# Designing a nanobody against (+)-neomenthol dehydrogenase

The target is (+)-neomenthol dehydrogenase from the fabid group of plants, and the sequence used may be just one domain of it. The site spans strands, helices and the loops between them. The binder is a 113-residue nanobody, numbered sequentially rather than by an antibody scheme.

Target sequence: MHRWGSKETVVVVTGGNRGIGFEICRQLAGHGVTVVLTSRDESVGVESAKVLQEGGLMEVACHQLDILDPSSINQFADWLKENYGGLDILVSF

Starting nanobody: QVQLVESGGGLVQPGRSLRLSCAASGYSRVFVYMAWYRQAPGKQRELVASIHIGRPPNYADSVKGRFTISRDNGKNTVYLQMNSLKPEDTAVYYCNVGSGRYWGQGTQVTVSS

The two are predicted to dock like this:
Amino acid sequence: MHRWGSKETVVVVTGGNRGIGFEICRQLAGHGVTVVLTSRDESVGVESAKVLQEGGLMEVACHQLDILDPSSINQFADWLKENYGGLDILVSF
Amino acid sequence: QVQLVESGGGLVQPGRSLRLSCAASGYSRVFVYMAWYRQAPGKQRELVASIHIGRPPNYADSVKGRFTISRDNGKNTVYLQMNSLKPEDTAVYYCNVGSGRYWGQGTQVTVSS
Repeated sequence: MHRWGSKETVVVVTGGNRGIGFEICRQLAGHGVTVVLTSRDESVGVESAKVLQEGGLMEVACHQLDILDPSSINQFADWLKENYGGLDILVSF
Repeated sequence: QVQLVESGGGLVQPGRSLRLSCAASGYSRVFVYMAWYRQAPGKQRELVASIHIGRPPNYADSVKGRFTISRDNGKNTVYLQMNSLKPEDTAVYYCNVGSGRYWGQGTQVTVSS
């Protein structure tokens, strides 16, 4: 609840490609935070992020993440560290 | 506190090239969205090219194949390589980062014989 609306805040959302996760991505990005939309299937995540971006929410990145796959988790963690130095908030379903 | 410094504009002949740069400072993270817009006299500002972190770039139809957007995340810098310039590309070019939140002051590009 802290730091809502900060452009430097980074929120990672698991399962952000549909349902509640997608709506959370939409609302967070609408409040000006940086959102990393994640999904098990990269192509589905890309399309979901594209919908938000085409709606004007440009600070929505996407990345593949399967929380049941250690290799996926490690690749995502490396990418997140390299580009953002970590995350501020994780929303997991 | 966030500052965008654009450079690389100028006057060139048709068919020549220019490379624009925009460096962002005063921001501790990497912007997801970086873009170049342009505005010609008497016209509305239009998107030229955009790029999201980790994804392929997007281009306006009028510049596809001639312009290339790229980014250096370590420097929080976005570039526009403009090849085969035409008089129709004459405009003030603006960088935009952070989903429209931060805009550069613009750099003039003039393509004339």

All structures and binding outcomes here are computed, not measured. Each mutant is made from the best design so far and compared with it.

## Around the target's K7, E8 and M58

What does G98R do in the nanobody's CDR3?

The modelled interaction gets stronger. Glycine only grazes the target's E59, whereas arginine forms a salt bridge with it, packs against it and K7, and hydrogen-bonds to the target backbone at K7 and G32. A long, positive side chain seems to suit this acidic spot. G98R is carried forward.

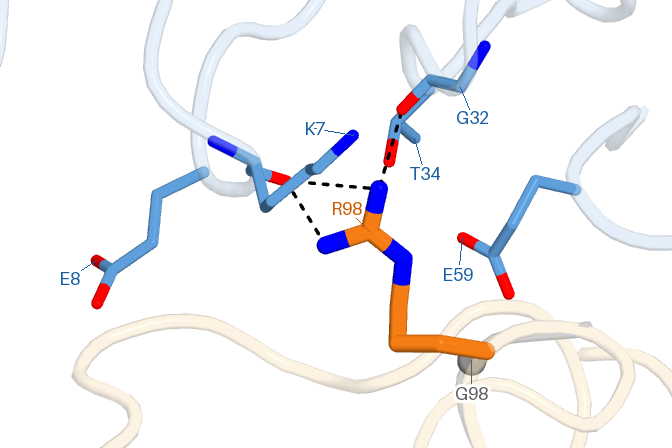
G98R with the target's K7, G32 and E59; close-ups show old side chains in gray, new ones in orange and target residues in blue. The close-ups each come from a single predicted structure, whose polar contacts are dashed; the description keeps to bonds found in a majority of the models.

What follows from combining S28G and R29K in CDR1 with S99L in CDR3?

The modelled interaction is much weaker, and no reliable pose emerges. Beforehand, S28 hydrogen-bonds to the target's E8, R29 forms a salt bridge with D88, and S99 bonds to the G56 backbone. Lysine keeps the charge but offers fewer hydrogen-bonding options, and both serine hydroxyls go. No single mutation can be blamed.

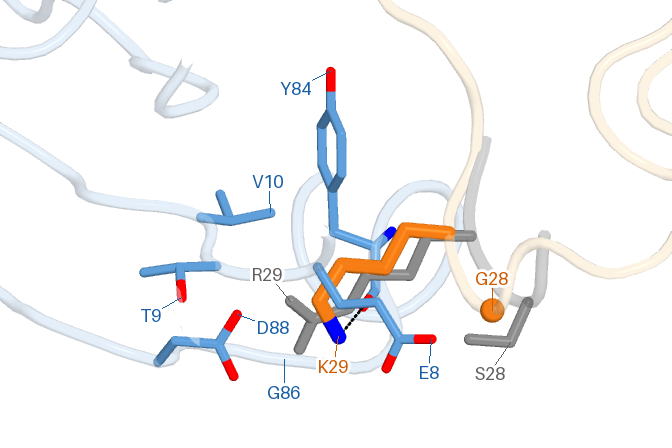
R29K and S28G beside the target's E8, Y84 and D88.

How does H52S fare in CDR2?

It greatly weakens the modelled interaction, leaving the binder's placement uncertain. H52 rests against the target's Q53 and M58 and hydrogen-bonds to the M58 backbone. With its present neighbours, serine may be too short to replace those contacts.

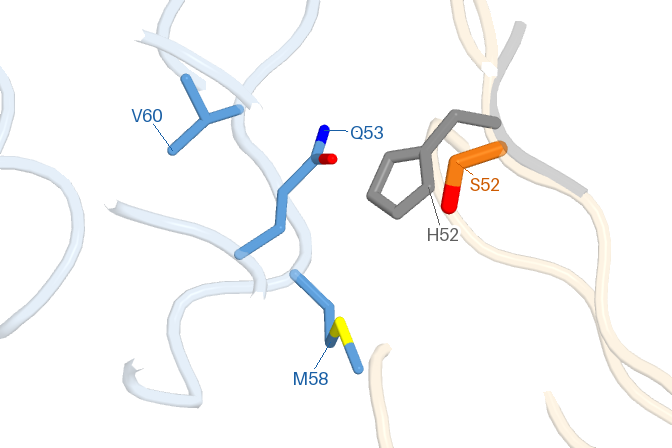
H52S near the target's Q53 and M58.

What if R55I in CDR2 accompanies R98Y and R101Q in CDR3?

The modelled interaction becomes far weaker, without a dependable pose. Three positive charges go, including those that pair R55 with the target's E42 and R98 with E59; R101 only brushes K7. The lost salt bridges are plausible causes, but their effects are not separated.

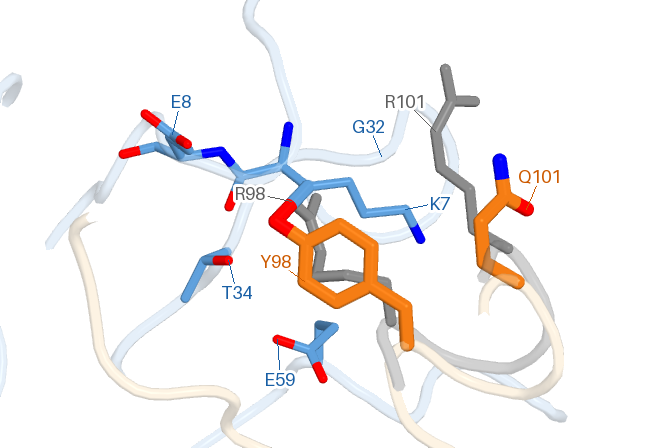
R98Y and R101Q with the target's K7, G32 and E59.

What does S99H do by itself?

The modelled interaction gets weaker. Like serine, histidine hydrogen-bonds to the target's G56 backbone and packs against M58, and it adds packing on G56. These contacts do not explain the decline.

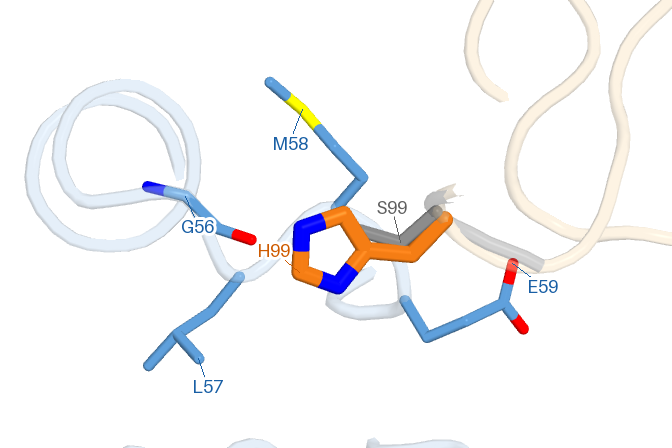
S99H beside the target's G56 and M58.

## CDR1, CDR2 and their CDR3 neighbours

How do Y27H in CDR1 and H52L in CDR2 work together?

They weaken the modelled interaction. H27 still lies against the target's E8 but lacks tyrosine's hydrogen bond to the K7 backbone. L52 cannot make histidine's bond to the M58 backbone and hardly reaches M58 or Q53. Either loss could matter, and contacts also shift elsewhere.

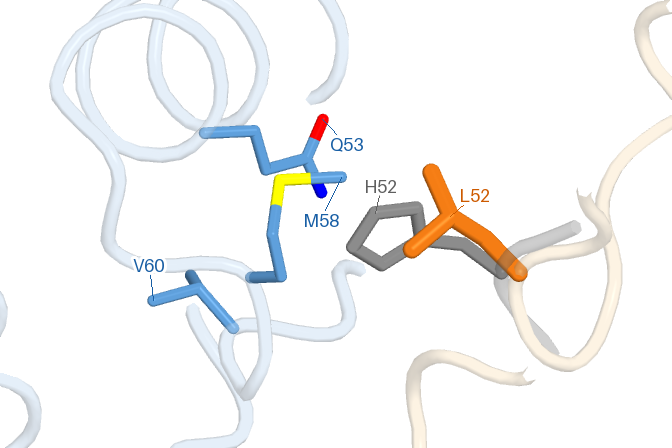
H52L with the target's Q53, M58 and V60.

What comes of Y27D and Y33F in CDR1 plus I53L in CDR2?

A much weaker modelled interaction results, with no trustworthy pose. Aspartate puts a negative charge where Y27 meets the target's acidic E8, which may cause repulsion. The other mutations subtly reshape side chains that pack on the target, Y33 against M58 and I53 against W79, N83 and Y84, and could also contribute.

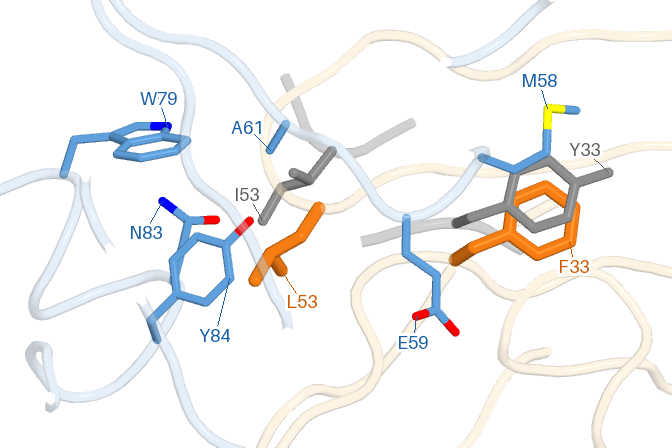
I53L and Y33F with the target's M58, W79, N83 and Y84.

What happens with R101W alone?

The modelled interaction weakens sharply, and the complex cannot be placed reliably. R101 makes only glancing contact with the target's K7, so lost contacts do not account for this. The bulky ring may be hard to accommodate in this design.

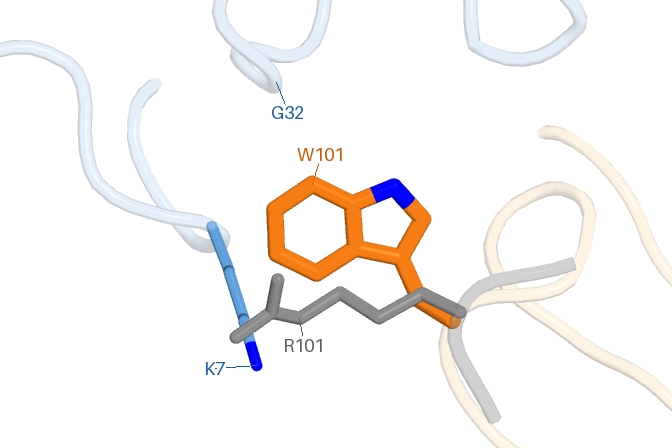
R101W near the target's K7 and G32.

And with R55I alone?

The modelled interaction is far weaker and lacks a convincing pose. R55 forms a salt bridge with the target's E42 and packs on V46. Isoleucine cannot pair with a charge, and in this setting apparently gains nothing to compensate.

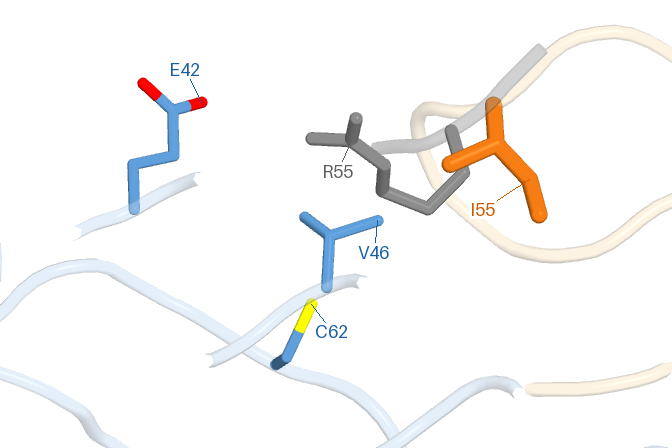
R55I beside the target's E42, V46 and C62.

What is the effect of I53Q?

The modelled interaction weakens, and its pose is uncertain. The binder's I53 sits against the target's W79, N83 and Y84. A polar amide probably suits this largely aromatic patch less well than a branched hydrocarbon does.

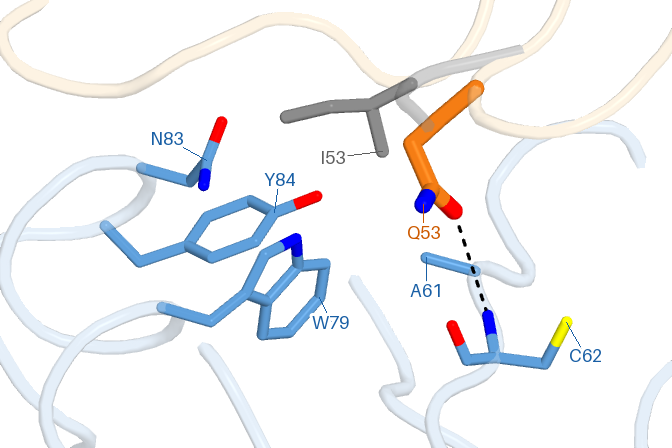
I53Q with the target's W79, N83 and Y84.

How do Y27K, V32Y and S99H fare as a set?

They make the modelled interaction much weaker, with no credible pose. Lysine removes the Y27 ring from the target's E8, and S99H alters the contact at G56 and M58. V32, in CDR1, fits against the target's E59, V60 and A61, where tyrosine may be too large, though that mutation is not tested alone.

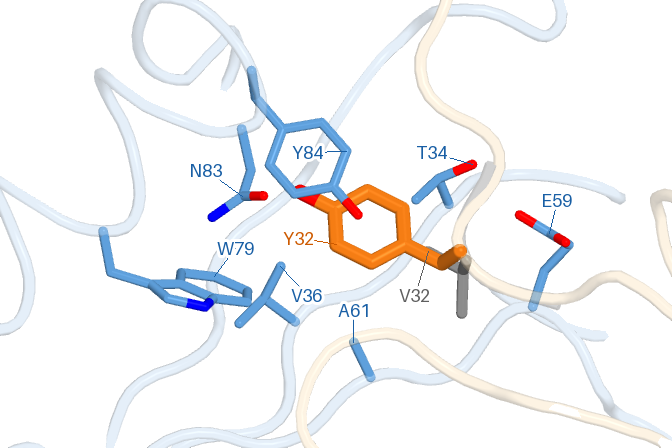
V32Y laid onto the earlier design's pose, with the target's T34, E59 and A61.

## The target's A49–C62 stretch and the K7 loop

What happens when H52S, R55I and S99H are made together?

The modelled interaction gets stronger, although each mutation alone weakens it. S52 hydrogen-bonds to the target's Q53 instead of the M58 backbone. I55 gives up the E42 salt bridge and packs on A49 and Q53. H99 keeps the M58 packing, loses the G56 bond and hydrogen-bonds through its backbone to E59.

Elsewhere, the binder's V30, V32 and I53 gain packing on the target's Y84, T34 and A61, respectively, while S28 lets go of E8. This suggests that the binder settles a little differently, in a way that suits the combination. All three mutations are kept.

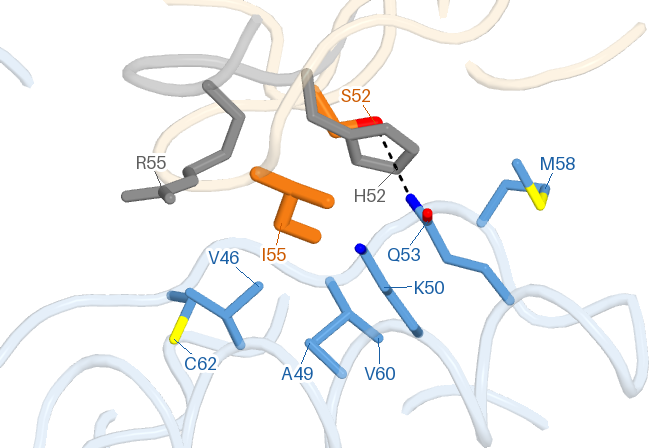
R55I and H52S with the target's A49, Q53 and M58.

What do G54E in CDR2 and Y102E in CDR3 do?

The modelled interaction becomes much weaker, and no pose is dependable. G54 only skims the target's V46 and C62, and Y102 scarcely meets K7. Glutamate at 54 might crowd the loop or repel the target's E42, but the sparse contacts leave the cause open.

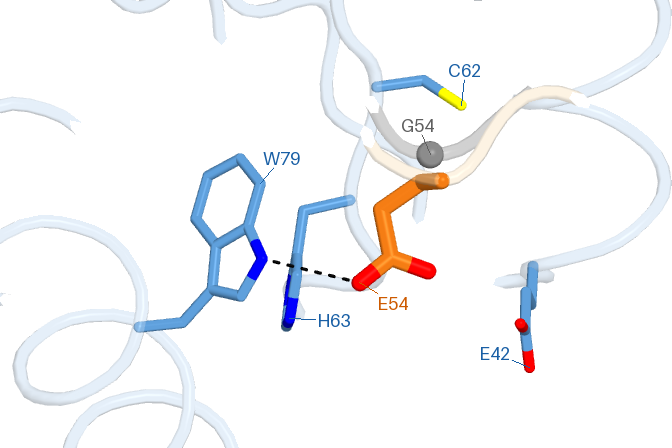
G54E near the target's E42, C62 and W79.

How does R98L compare?

Its modelled interaction is far weaker. Leucine packs on the target's K7 and E59 but can make neither arginine's salt bridge with E59 nor its hydrogen bond to the G32 backbone. Packing alone appears insufficient here.

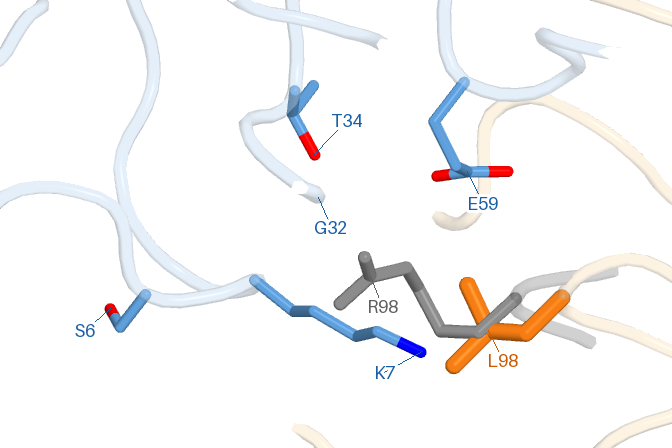
R98L with the target's K7, G32 and E59.

What results from pairing I53V with R101W?

The pair strengthens the modelled interaction. V53 retains isoleucine's packing on the target's A61 and W79 and its backbone hydrogen bond with C62. W101 packs against the target's K7, where arginine had brought like charges together. The binder's I55 also gains contact with C62, while R98 loses its salt bridge.

Relief of repulsion may help, but R101W alone fares badly in an earlier design, so neither mutation can take sole credit. Both are carried forward.

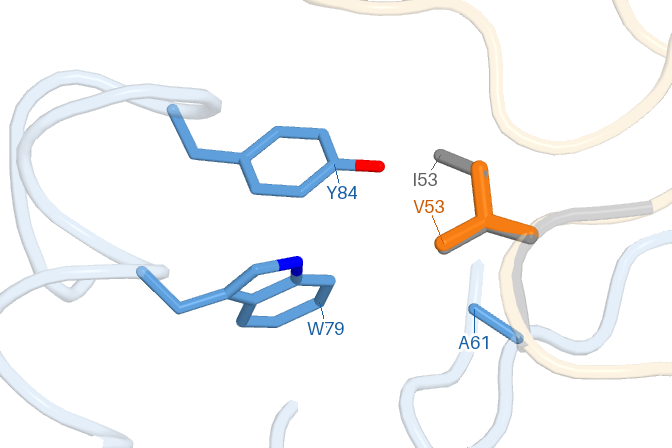
I53V beside the target's A61, W79 and Y84.

## Contacts at the target's D88, E59 and Q53

What does R29F do in CDR1?

It leaves a much weaker modelled interaction and an unresolved pose. R29 forms a salt bridge with the target's D88, hydrogen-bonds to the backbone at E8 and Y84, and packs on Y84. Phenylalanine could supply packing, but none of that polar side-chain chemistry.

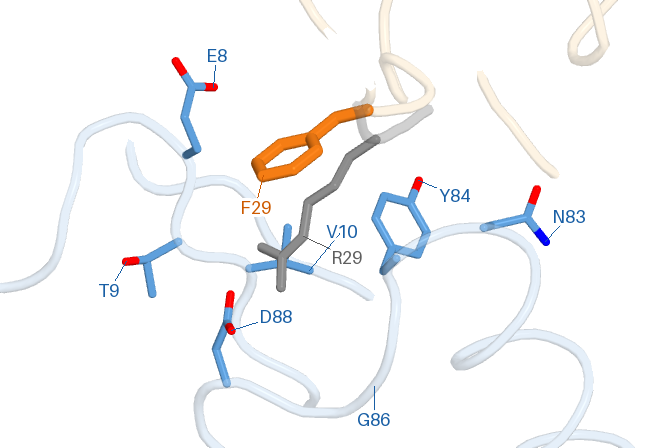
R29F laid onto the earlier design's pose, with the target's E8, Y84 and D88.

What if R98G restores the starting residue?

The modelled interaction gets far weaker. Glycine hardly touches the target's E59 and loses the hydrogen bond to the G32 backbone. Since R98 has no salt bridge in the best design so far, its value probably extends beyond charge pairing to its reach and hydrogen bonding.

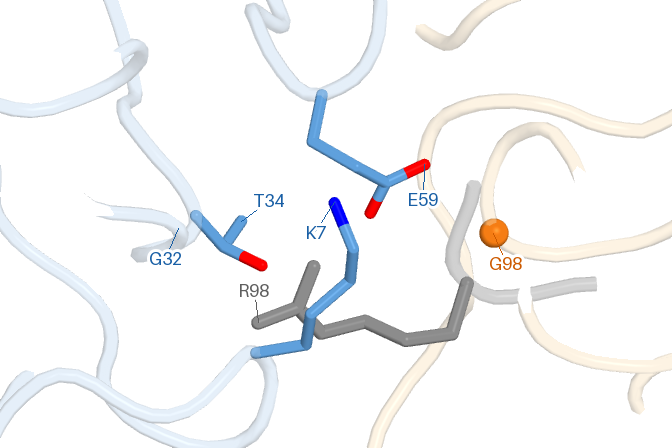
R98G with the target's K7, G32 and E59.

How does H99V turn out?

The modelled interaction weakens greatly. Valine packs on the target's E59, but histidine's M58 contact and backbone bond to E59 disappear, and neighbouring R98 loses its bond to G32. Histidine may help hold CDR3 in position in this design.

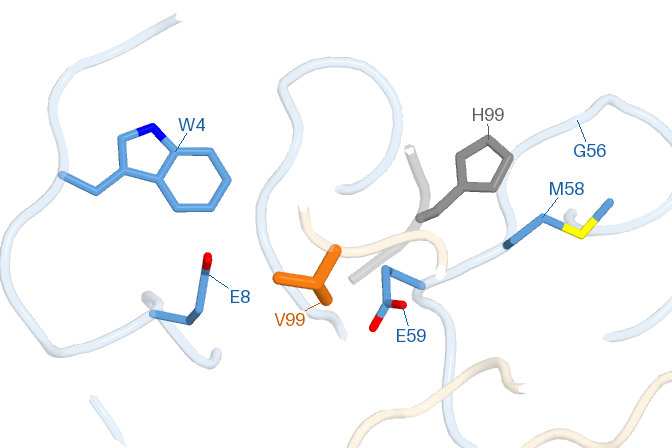
H99V beside the target's M58 and E59.

What follows from S52L together with I55R?

The modelled interaction is much weaker. L52 packs on the target's Q53 but cannot hydrogen-bond to it as serine does. R55 only brushes the helix at V46, K50 and Q53, losing isoleucine's fit against A49, Q53, A61 and C62 without recovering the E42 salt bridge. Either change could be responsible.

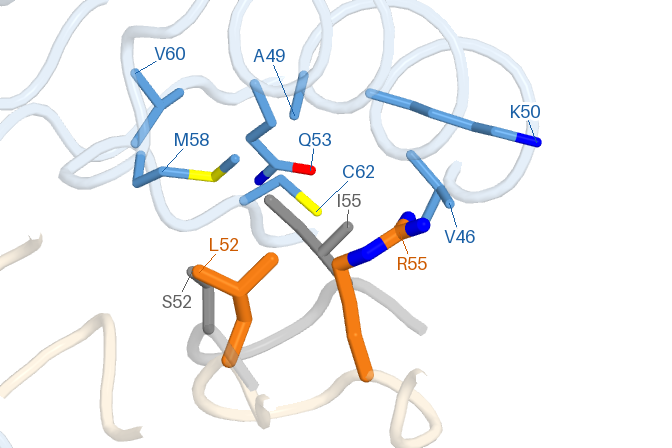
I55R and S52L with the target's V46, A49, K50 and Q53.

## The whole interface

The best design overall carries H52S, I53V, R55I, G98R, S99H and R101W. Its modelled interaction is far stronger than the starting nanobody's, and its interface is predicted with confidence.

Final nanobody: QVQLVESGGGLVQPGRSLRLSCAASGYSRVFVYMAWYRQAPGKQRELVASISVGIPPNYADSVKGRFTISRDNGKNTVYLQMNSLKPEDTAVYYCNVRHGWYWGQGTQVTVSS

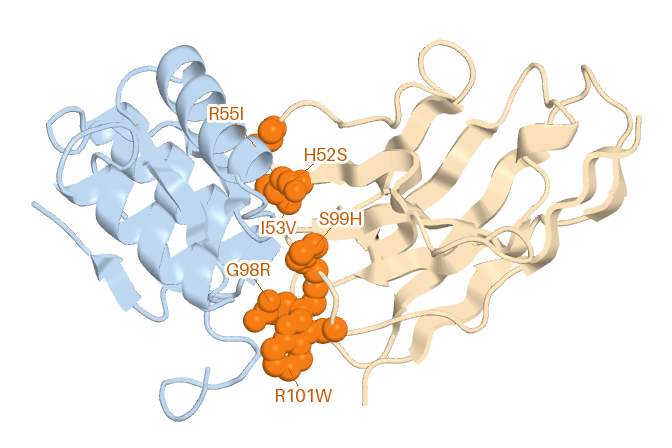
The final complex, with the target in pale blue, the binder in pale orange and side chains that differ from the start as orange spheres.

The predictions favor arginine at binder positions 29 and 98, the former pairing with the target's D88 and the latter reaching E59 and the G32 backbone. Between these sites and along CDR2, they favor compact hydrophobic side chains: V30 against the target's N83 and Y84, V32 against the E59–A61 stretch, V53 against A61 and W79, and I55 against A49, Q53, A61 and C62. A small hydrogen-bonding residue at 52 meets the target's Q53, and the binder's rings at 27, 33, 99 and 101 cover its E8, M58 and K7.

Several of these preferences depend on context: S52, I55 and H99 help as a set, and W101 appears in an improved design only alongside that set and V53. The predictions argue against replacing R29 with phenylalanine, making position 98 nonpolar or tiny, putting glutamine at 53 or putting valine at 99. Less certainly, since they are tried only with other mutations, they discourage leucine at 52, tyrosine at 32 and acidic residues at 27, 54 or 102.